# Binder edits against a Burkholderiales cupin domain-containing protein

The target was a cupin domain-containing protein from Burkholderiales genera incertae sedis.

Target sequence: MSFVQHAVRFSVANPGSFEALMEHRFFHPALDRAASGKLFLREAMRLTGAEISMNRMPPGRAVPFMHRHRVNEEIYIFIAGEGEFQVDDEHFRVRAGTVVRVDPVAARSWRATGAAPLDYIVIQVPAGGYVGAGAIDDGVLLDKKPAWSPNAPVDAPTA

Starting minibinder sequence: MKEKRQATAKEQQQIEAAFWVAYQVMSDDDVSDEEKEEVVGKLKAYLDELEEKGIVPAIVFEEE

Folding the sequences together gives this model.
């Protein structure tokens, strides 16, 4: 069953916990190998302005080389575990609550350093692509009032 | 002579997925050196195929 539900003007993803990412397997035909621990959201949710991935890096694993991007900046949001992040010639500790933004041109890499997996979200967006001066300029207040469930919330609707 | 073009979003997702697969193998101490060499070779062949088709990835490795 799909973890994404599409409605007319929105979609909802329920891929499970970061622990469940190890159950999201994919096969890469060029490498003739399956892997798990990474889930891409752009195509699955039909995102239009970003690529977002959910990631679990097992303890002791690492990105073994440096890379950079041509256009997109990347934002790394660390959820759980401990790691080390490197940008150009600088390196520093990351942990739950750490957020790292990296310019496209900057070389980067990271590794899991703790006994627990390193869980994180990566967001890729075109550098300089954000529209508006801030959230308040783009937001529109409506007269319609919210109508909440009288009891516990219900699950998202299915298509 | 092939003209170069940017990878589409779907192609870029496949490229990033290939690197993720390679990362997991290359940094796993329980994987044999022989198997690591095989995966690296397949990754290189994949990237060479993209280059032959004139597909330019969003990711750059030219400096390191």
């Amino acid at each position: 069953m799909s973890f994404v539900q599409h409605a007319v003007r929105f979609s909802v993803a329920n891929p499970g916990s970061f622990e469940a990412l190890m159950e999201h397997r994919f096969f890469h035909p060029a490498l003739d190998r399956a892997a798990s621990g990474k889930l891409f959201l752009r195509e699955a949710m039909r995102l239009t302005g970003a690529e977002i991935s959910m990631n679990r890096m097992p303890p002791g694993r690492a990105v073994p080389f440096m890379h950079r991007h041509r256009v997109n900046e990347e934002i790394y949001i660390f959820i759980a575990g401990e790691g080390e992040f490197q940008v150009d010639d600088e390196h520093f500790r990351v942990r739950a609550g750490t957020v790292v933004r990296v310019d496209p041109v900057a070389a980067r890499s990271w590794r899991a350093t703790g006994a627990a997996p390193l869980d994180y979200i990566v967001i890729q967006v075109p550098a300089g692509g954000y529209v508006g001066a801030g959230a308040i300029d783009d937001g529109v207040l409506l007269d319609k009032k919210p109508a909440w469930s009288p009891n516990a919330p219900v699950d998202a609707p299915t298509a | 002579m092939k003209e170069k073009r940017q990878a589409t979003a779907k192609e870029q997702q496949q490229i990033e997925a290939a690197f993720w697969v390679a990362y997991q193998v290359m940094s796993d101490d329980d994987v044999s050196d022989e198997e690591k060499e095989e995966v690296v070779g397949k990754l290189k062949a994949y990237l060479d195929e993209l280059e032959e088709k004139g597909i330019v990835p969003a990711i750059v490795f030219e400096e390191e």

All structures and effects on binding were computed predictions, not measurements.

## 1. Q24→E

Binder Q24, in helix 1, hydrogen-bonded to the backbone of target S36. Predicted affinity rose above that of the starting design, making this variant the incumbent. Glutamate kept the bond and added contact with target A35, suggesting a closer fit, although binder S27 lost its hold on target A62.

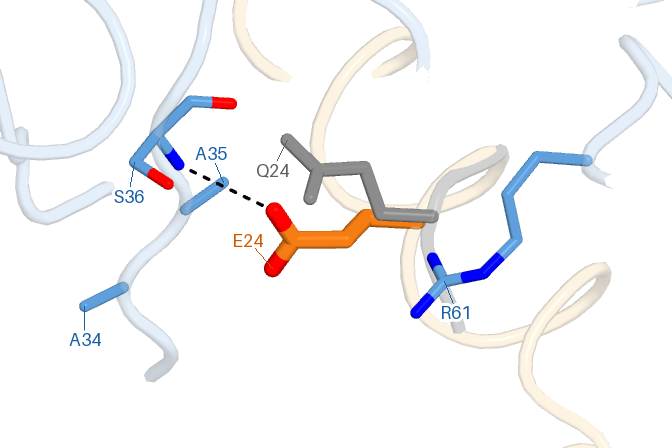
Q24→E, with the old side chain gray, the new one orange, and target A34, A35, S36 and R61 blue. Dashes in these pictures mark polar contacts in a single prediction; the description keeps to bonds found in a majority of the models.

## 2. V21→I

Binder V21, in helix 1, lay against target F26, L31, R33 and A35. Predicted binding was preserved, and the incumbent stayed. Isoleucine also reached target H28, a gain perhaps offset by the lost salt bridge between binder K42 and target D32.

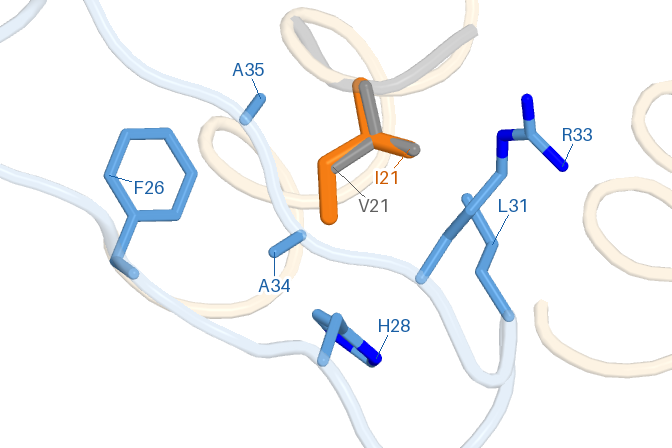
V21→I among target F26, H28, L31, R33, A34 and A35.

## 3. E62→V

Binder loop residue E62 formed a salt bridge with target R68. Modelled binding was about as strong as the incumbent's, and the edit was dropped. Valine touched target M66, H67, R68 and A107 and made a backbone hydrogen bond with M66, possibly compensating for the missing charge pair.

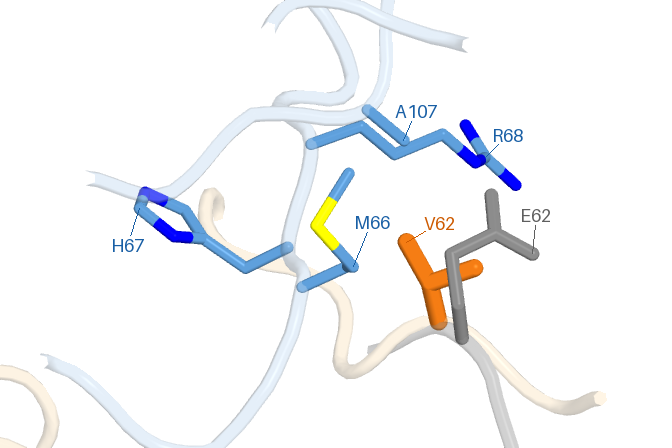
E62→V beside target M66, H67, R68 and A107.

## 4. A9→L

Binder A9, in helix 1, touched target R42. Predicted affinity stayed level with the incumbent's, so alanine remained. Leucine met the same arginine, its extra bulk apparently finding no new partner.

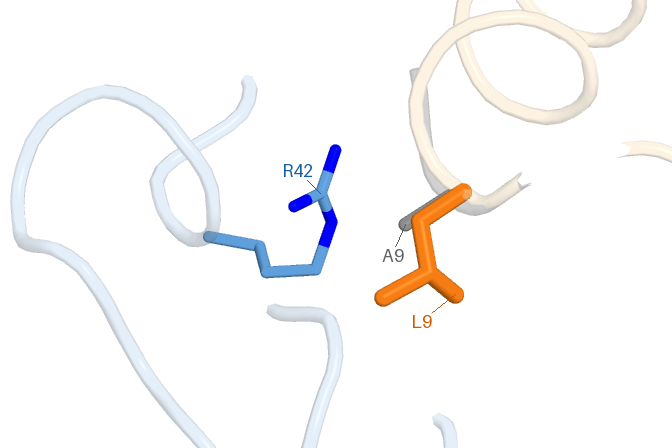
A9→L beside target R42.

## 5. A22→G

Binder A22, in helix 1, only grazed target L31. Computed binding was maintained, leaving the incumbent in place. Glycine made no stable contact, and binder V21, M26 and E35 lost some packing, which was apparently dispensable.

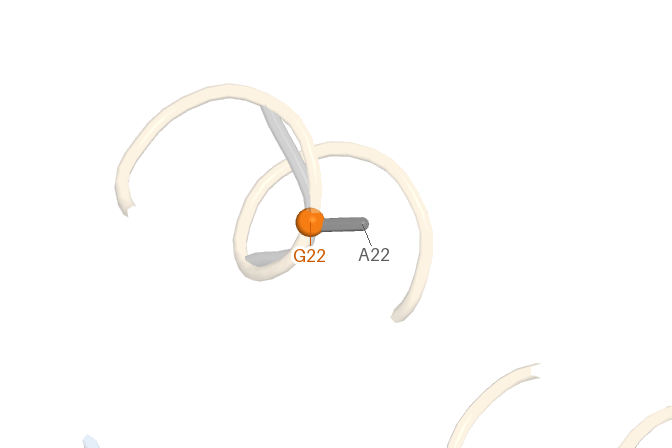
A22→G, with no target residue close enough to draw.

## 6. W20→F

Binder W20, in helix 1, rested against target F26, G37 and K38 and hydrogen-bonded to the S36 backbone. Modelled binding was weaker than the incumbent's. Phenylalanine kept the packing, but neither it nor binder E24 bonded to target S36. Its ring lacks tryptophan's NH donor, which probably contributed to the decline.

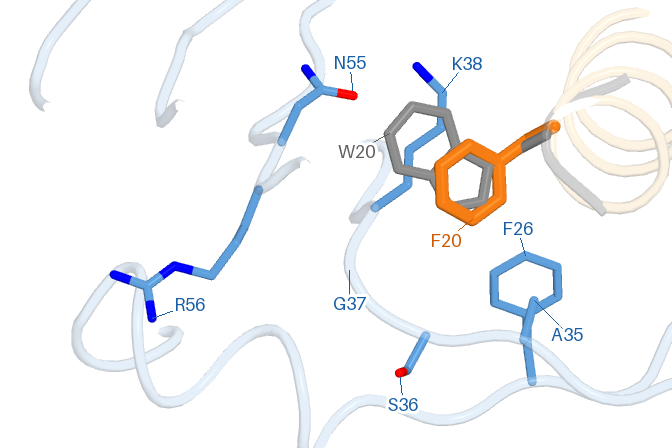
W20→F near target F26, S36, G37 and K38.

## 7. Q14→N

Binder Q14, in helix 1, hydrogen-bonded through its backbone to target H28. Predicted affinity remained level, and the incumbent stood. Asparagine retained the bond, which presumably did not depend on side-chain length.

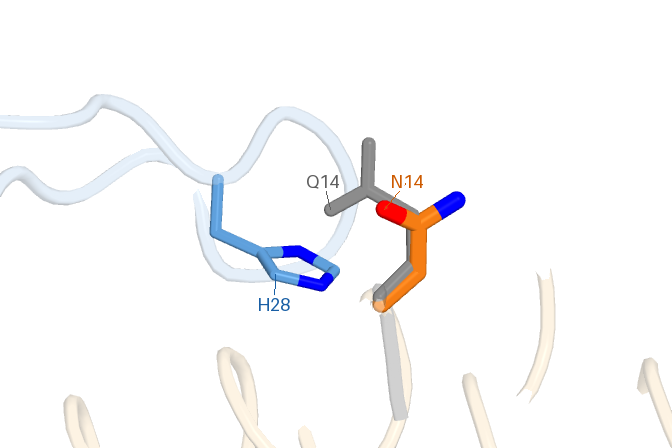
Q14→N beside target H28.

## 8. Y23→A

Binder Y23, in helix 1, contacted target M57, R61, A62, V63 and F65. Predicted binding was diminished relative to the incumbent. Alanine only skimmed target R61 through P64, probably leaving a largely nonpolar patch uncovered. Binder E24 also lost its bond to target S36 and replaced binder D28 as the salt-bridge partner of target R61.

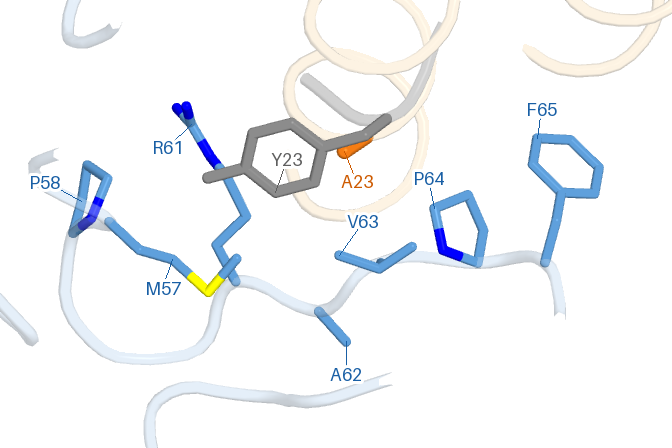
Y23→A near target M57, P58 and R61 through F65.

## 9. E16→D

Binder E16, in helix 1, touched target F40 and hydrogen-bonded to target Q124. Modelled binding was about as strong as the incumbent's, so glutamate remained. The shorter aspartate kept the F40 contact but lost the hydrogen bond, suggesting that this bond was not essential.

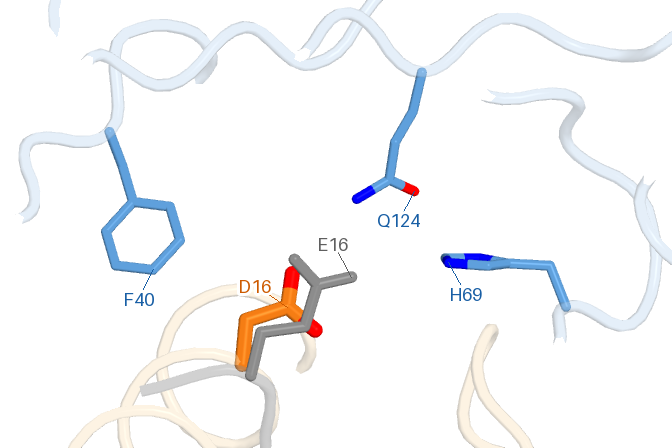
E16→D near target F40, H69 and Q124.

## 10. E62→L

Binder loop residue E62 paired with the positive charge of target R68. Predicted affinity stayed level, and the incumbent was retained. Leucine touched target M66, H67 and A107 and bonded backbone to backbone with M66. As with valine, these contacts seemed to offset the lost salt bridge.

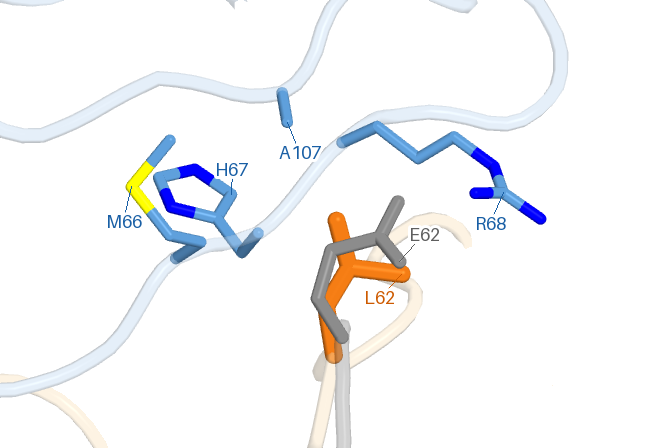
E62→L beside target M66, H67, R68 and A107.

## 11. D28→Y

Binder D28, in the loop after helix 1, formed a salt bridge with target R61. Predicted binding was greatly diminished. Tyrosine scarcely reached R61, and contacts from helix 1 to target F26, M57 and F65 disappeared. Replacing a small acid with a bulky neutral ring may have shifted the helix, at a cost that new contacts to target R61 and P64 did not repay.

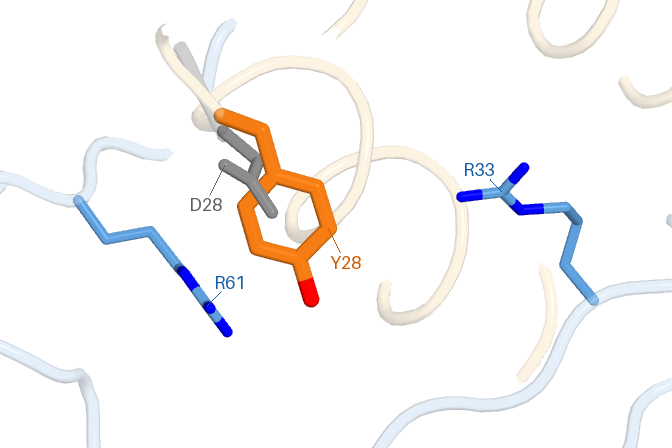
D28→Y near target R33 and R61.

## 12. A18→E/V31→L/I59→L

In the binder, helix 1 residue A18 touched target H28 and L31, loop residue V31 grazed target R33, and strand residue I59 lay against target H67 and H69. Modelled binding was far weaker than the incumbent's. The binder could not be placed reliably, so contacts offered no explanation. Glutamate may have fitted poorly in alanine's space, but no edit could be blamed individually.

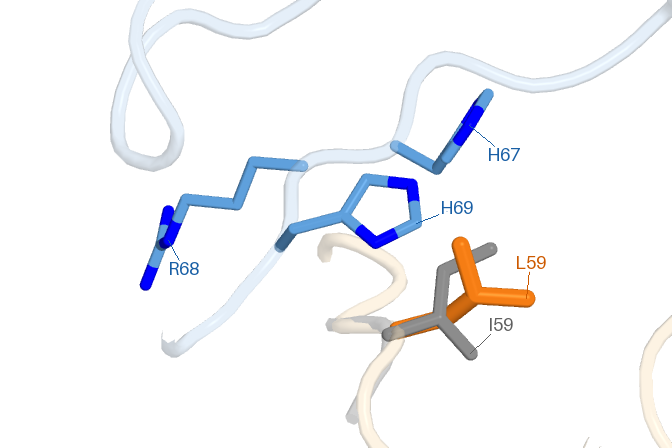
I59→L near target H67, R68 and H69.

## 13. A58→D

Binder loop residue A58 shared a backbone hydrogen bond with target R70. Predicted affinity rose above the incumbent's, and the edit was carried forward. Aspartate kept that bond and added hydrogen bonds to target H69 and N72 and to the backbone of R70, V71 and N72. Its carboxylate probably suited this cluster of donors, which alanine's methyl group could not engage.

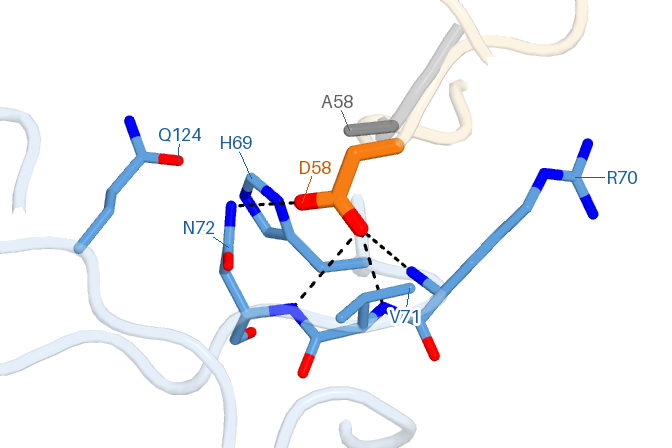
A58→D near target H69, R70, V71, N72 and Q124.

## 14. A17→Q/F19→A/V60→E

In binder helix 1, A17 touched target F26 and F19 touched target F65. Binder strand residue V60 contacted target R68 and R70, pairing with the R68 backbone. Predicted binding was preserved, and the incumbent stayed. Glutamine added contact with target F40, alanine lost F65, and glutamate kept the backbone pairing while forming a salt bridge with R70. Gains and losses may have cancelled.

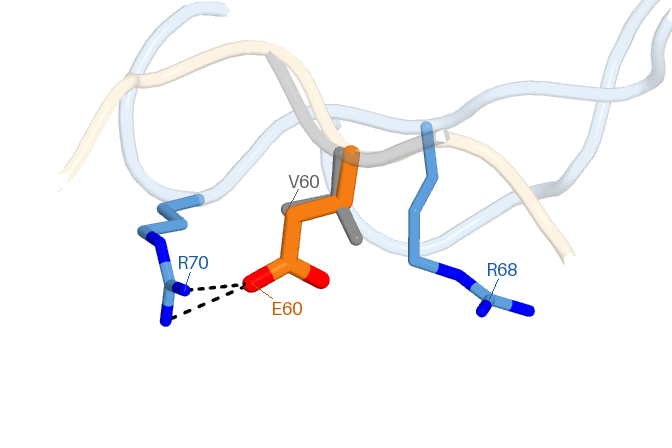
V60→E beside target R68 and R70.

## 15. A17→Q/F19→A/S27→N

Binder A17, F19 and S27, all in helix 1, touched target F26, F65 and R61, respectively. Modelled binding was stronger than the incumbent's, and these edits were carried forward. Glutamine again reached target F40, alanine retained contact with F65, and asparagine added a hydrogen bond to the backbone of target A62. Comparison with trial 14 suggested that asparagine's longer reach helped, but the variants also differed at binder position 60, so its effect was not isolated.

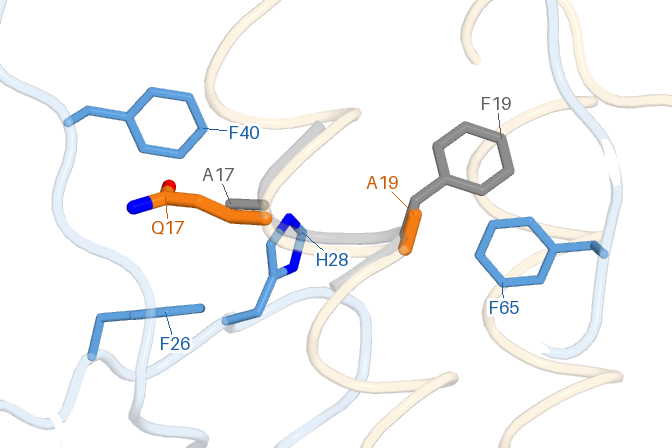
A17→Q/F19→A near target F26, H28, F40 and F65.

## 16. E16→D

In the new incumbent, binder E16 touched target F40, hydrogen-bonded to Q124 and sat near the like charge of target E74. Predicted affinity stayed level, so the edit was dropped. Aspartate kept both contacts and was no longer close to E74, suggesting that any repulsion had cost little.

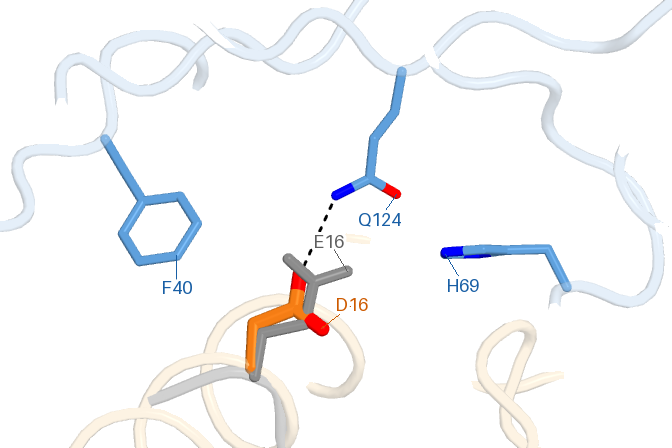
E16→D beside target F40, H69 and Q124.

## The best design and what the predictions favored

The best design carried A17→Q/F19→A/Q24→E/S27→N/A58→D. Its interface was confidently modelled, and its predicted binding was far better than that of the starting design.

Final sequence: MKEKRQATAKEQQQIEQAAWVAYEVMNDDDVSDEEKEEVVGKLKAYLDELEEKGIVPDIVFEEE

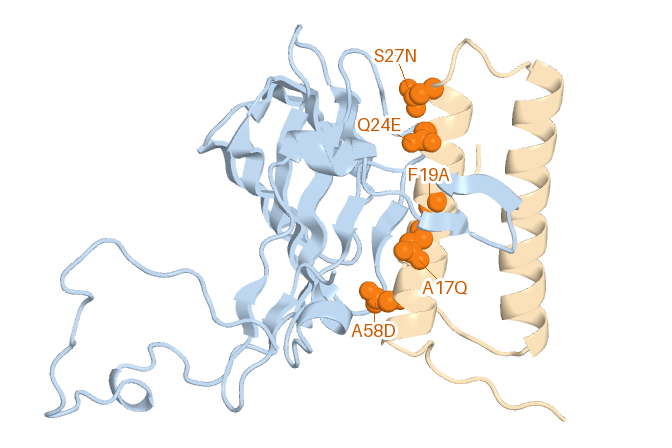
The final complex, with the target pale blue, the binder pale orange and side chains that differ from the start as orange spheres.

Along binder helix 1, the predictions favored large aromatics: tryptophan at position 20, able to donate a hydrogen bond to target S36, and tyrosine at 23, covering target M57 and the loop around R61. Glutamate was preferred at binder position 24, while Q17, A19 and N27 were favored as a set. Near the binder's C-terminus, the predictions favored aspartate at 58, accepting hydrogen bonds from target H69 through N72, next to a strand paired with the target backbone.

The substitutions tried at binder positions 9, 14, 16, 21, 22 and 62 were tolerated without predicted gain. The predictions argued against removing the donor at 20, truncating the ring at 23, replacing the small acid at 28 with a bulky aromatic, and combining A18→E/V31→L/I59→L.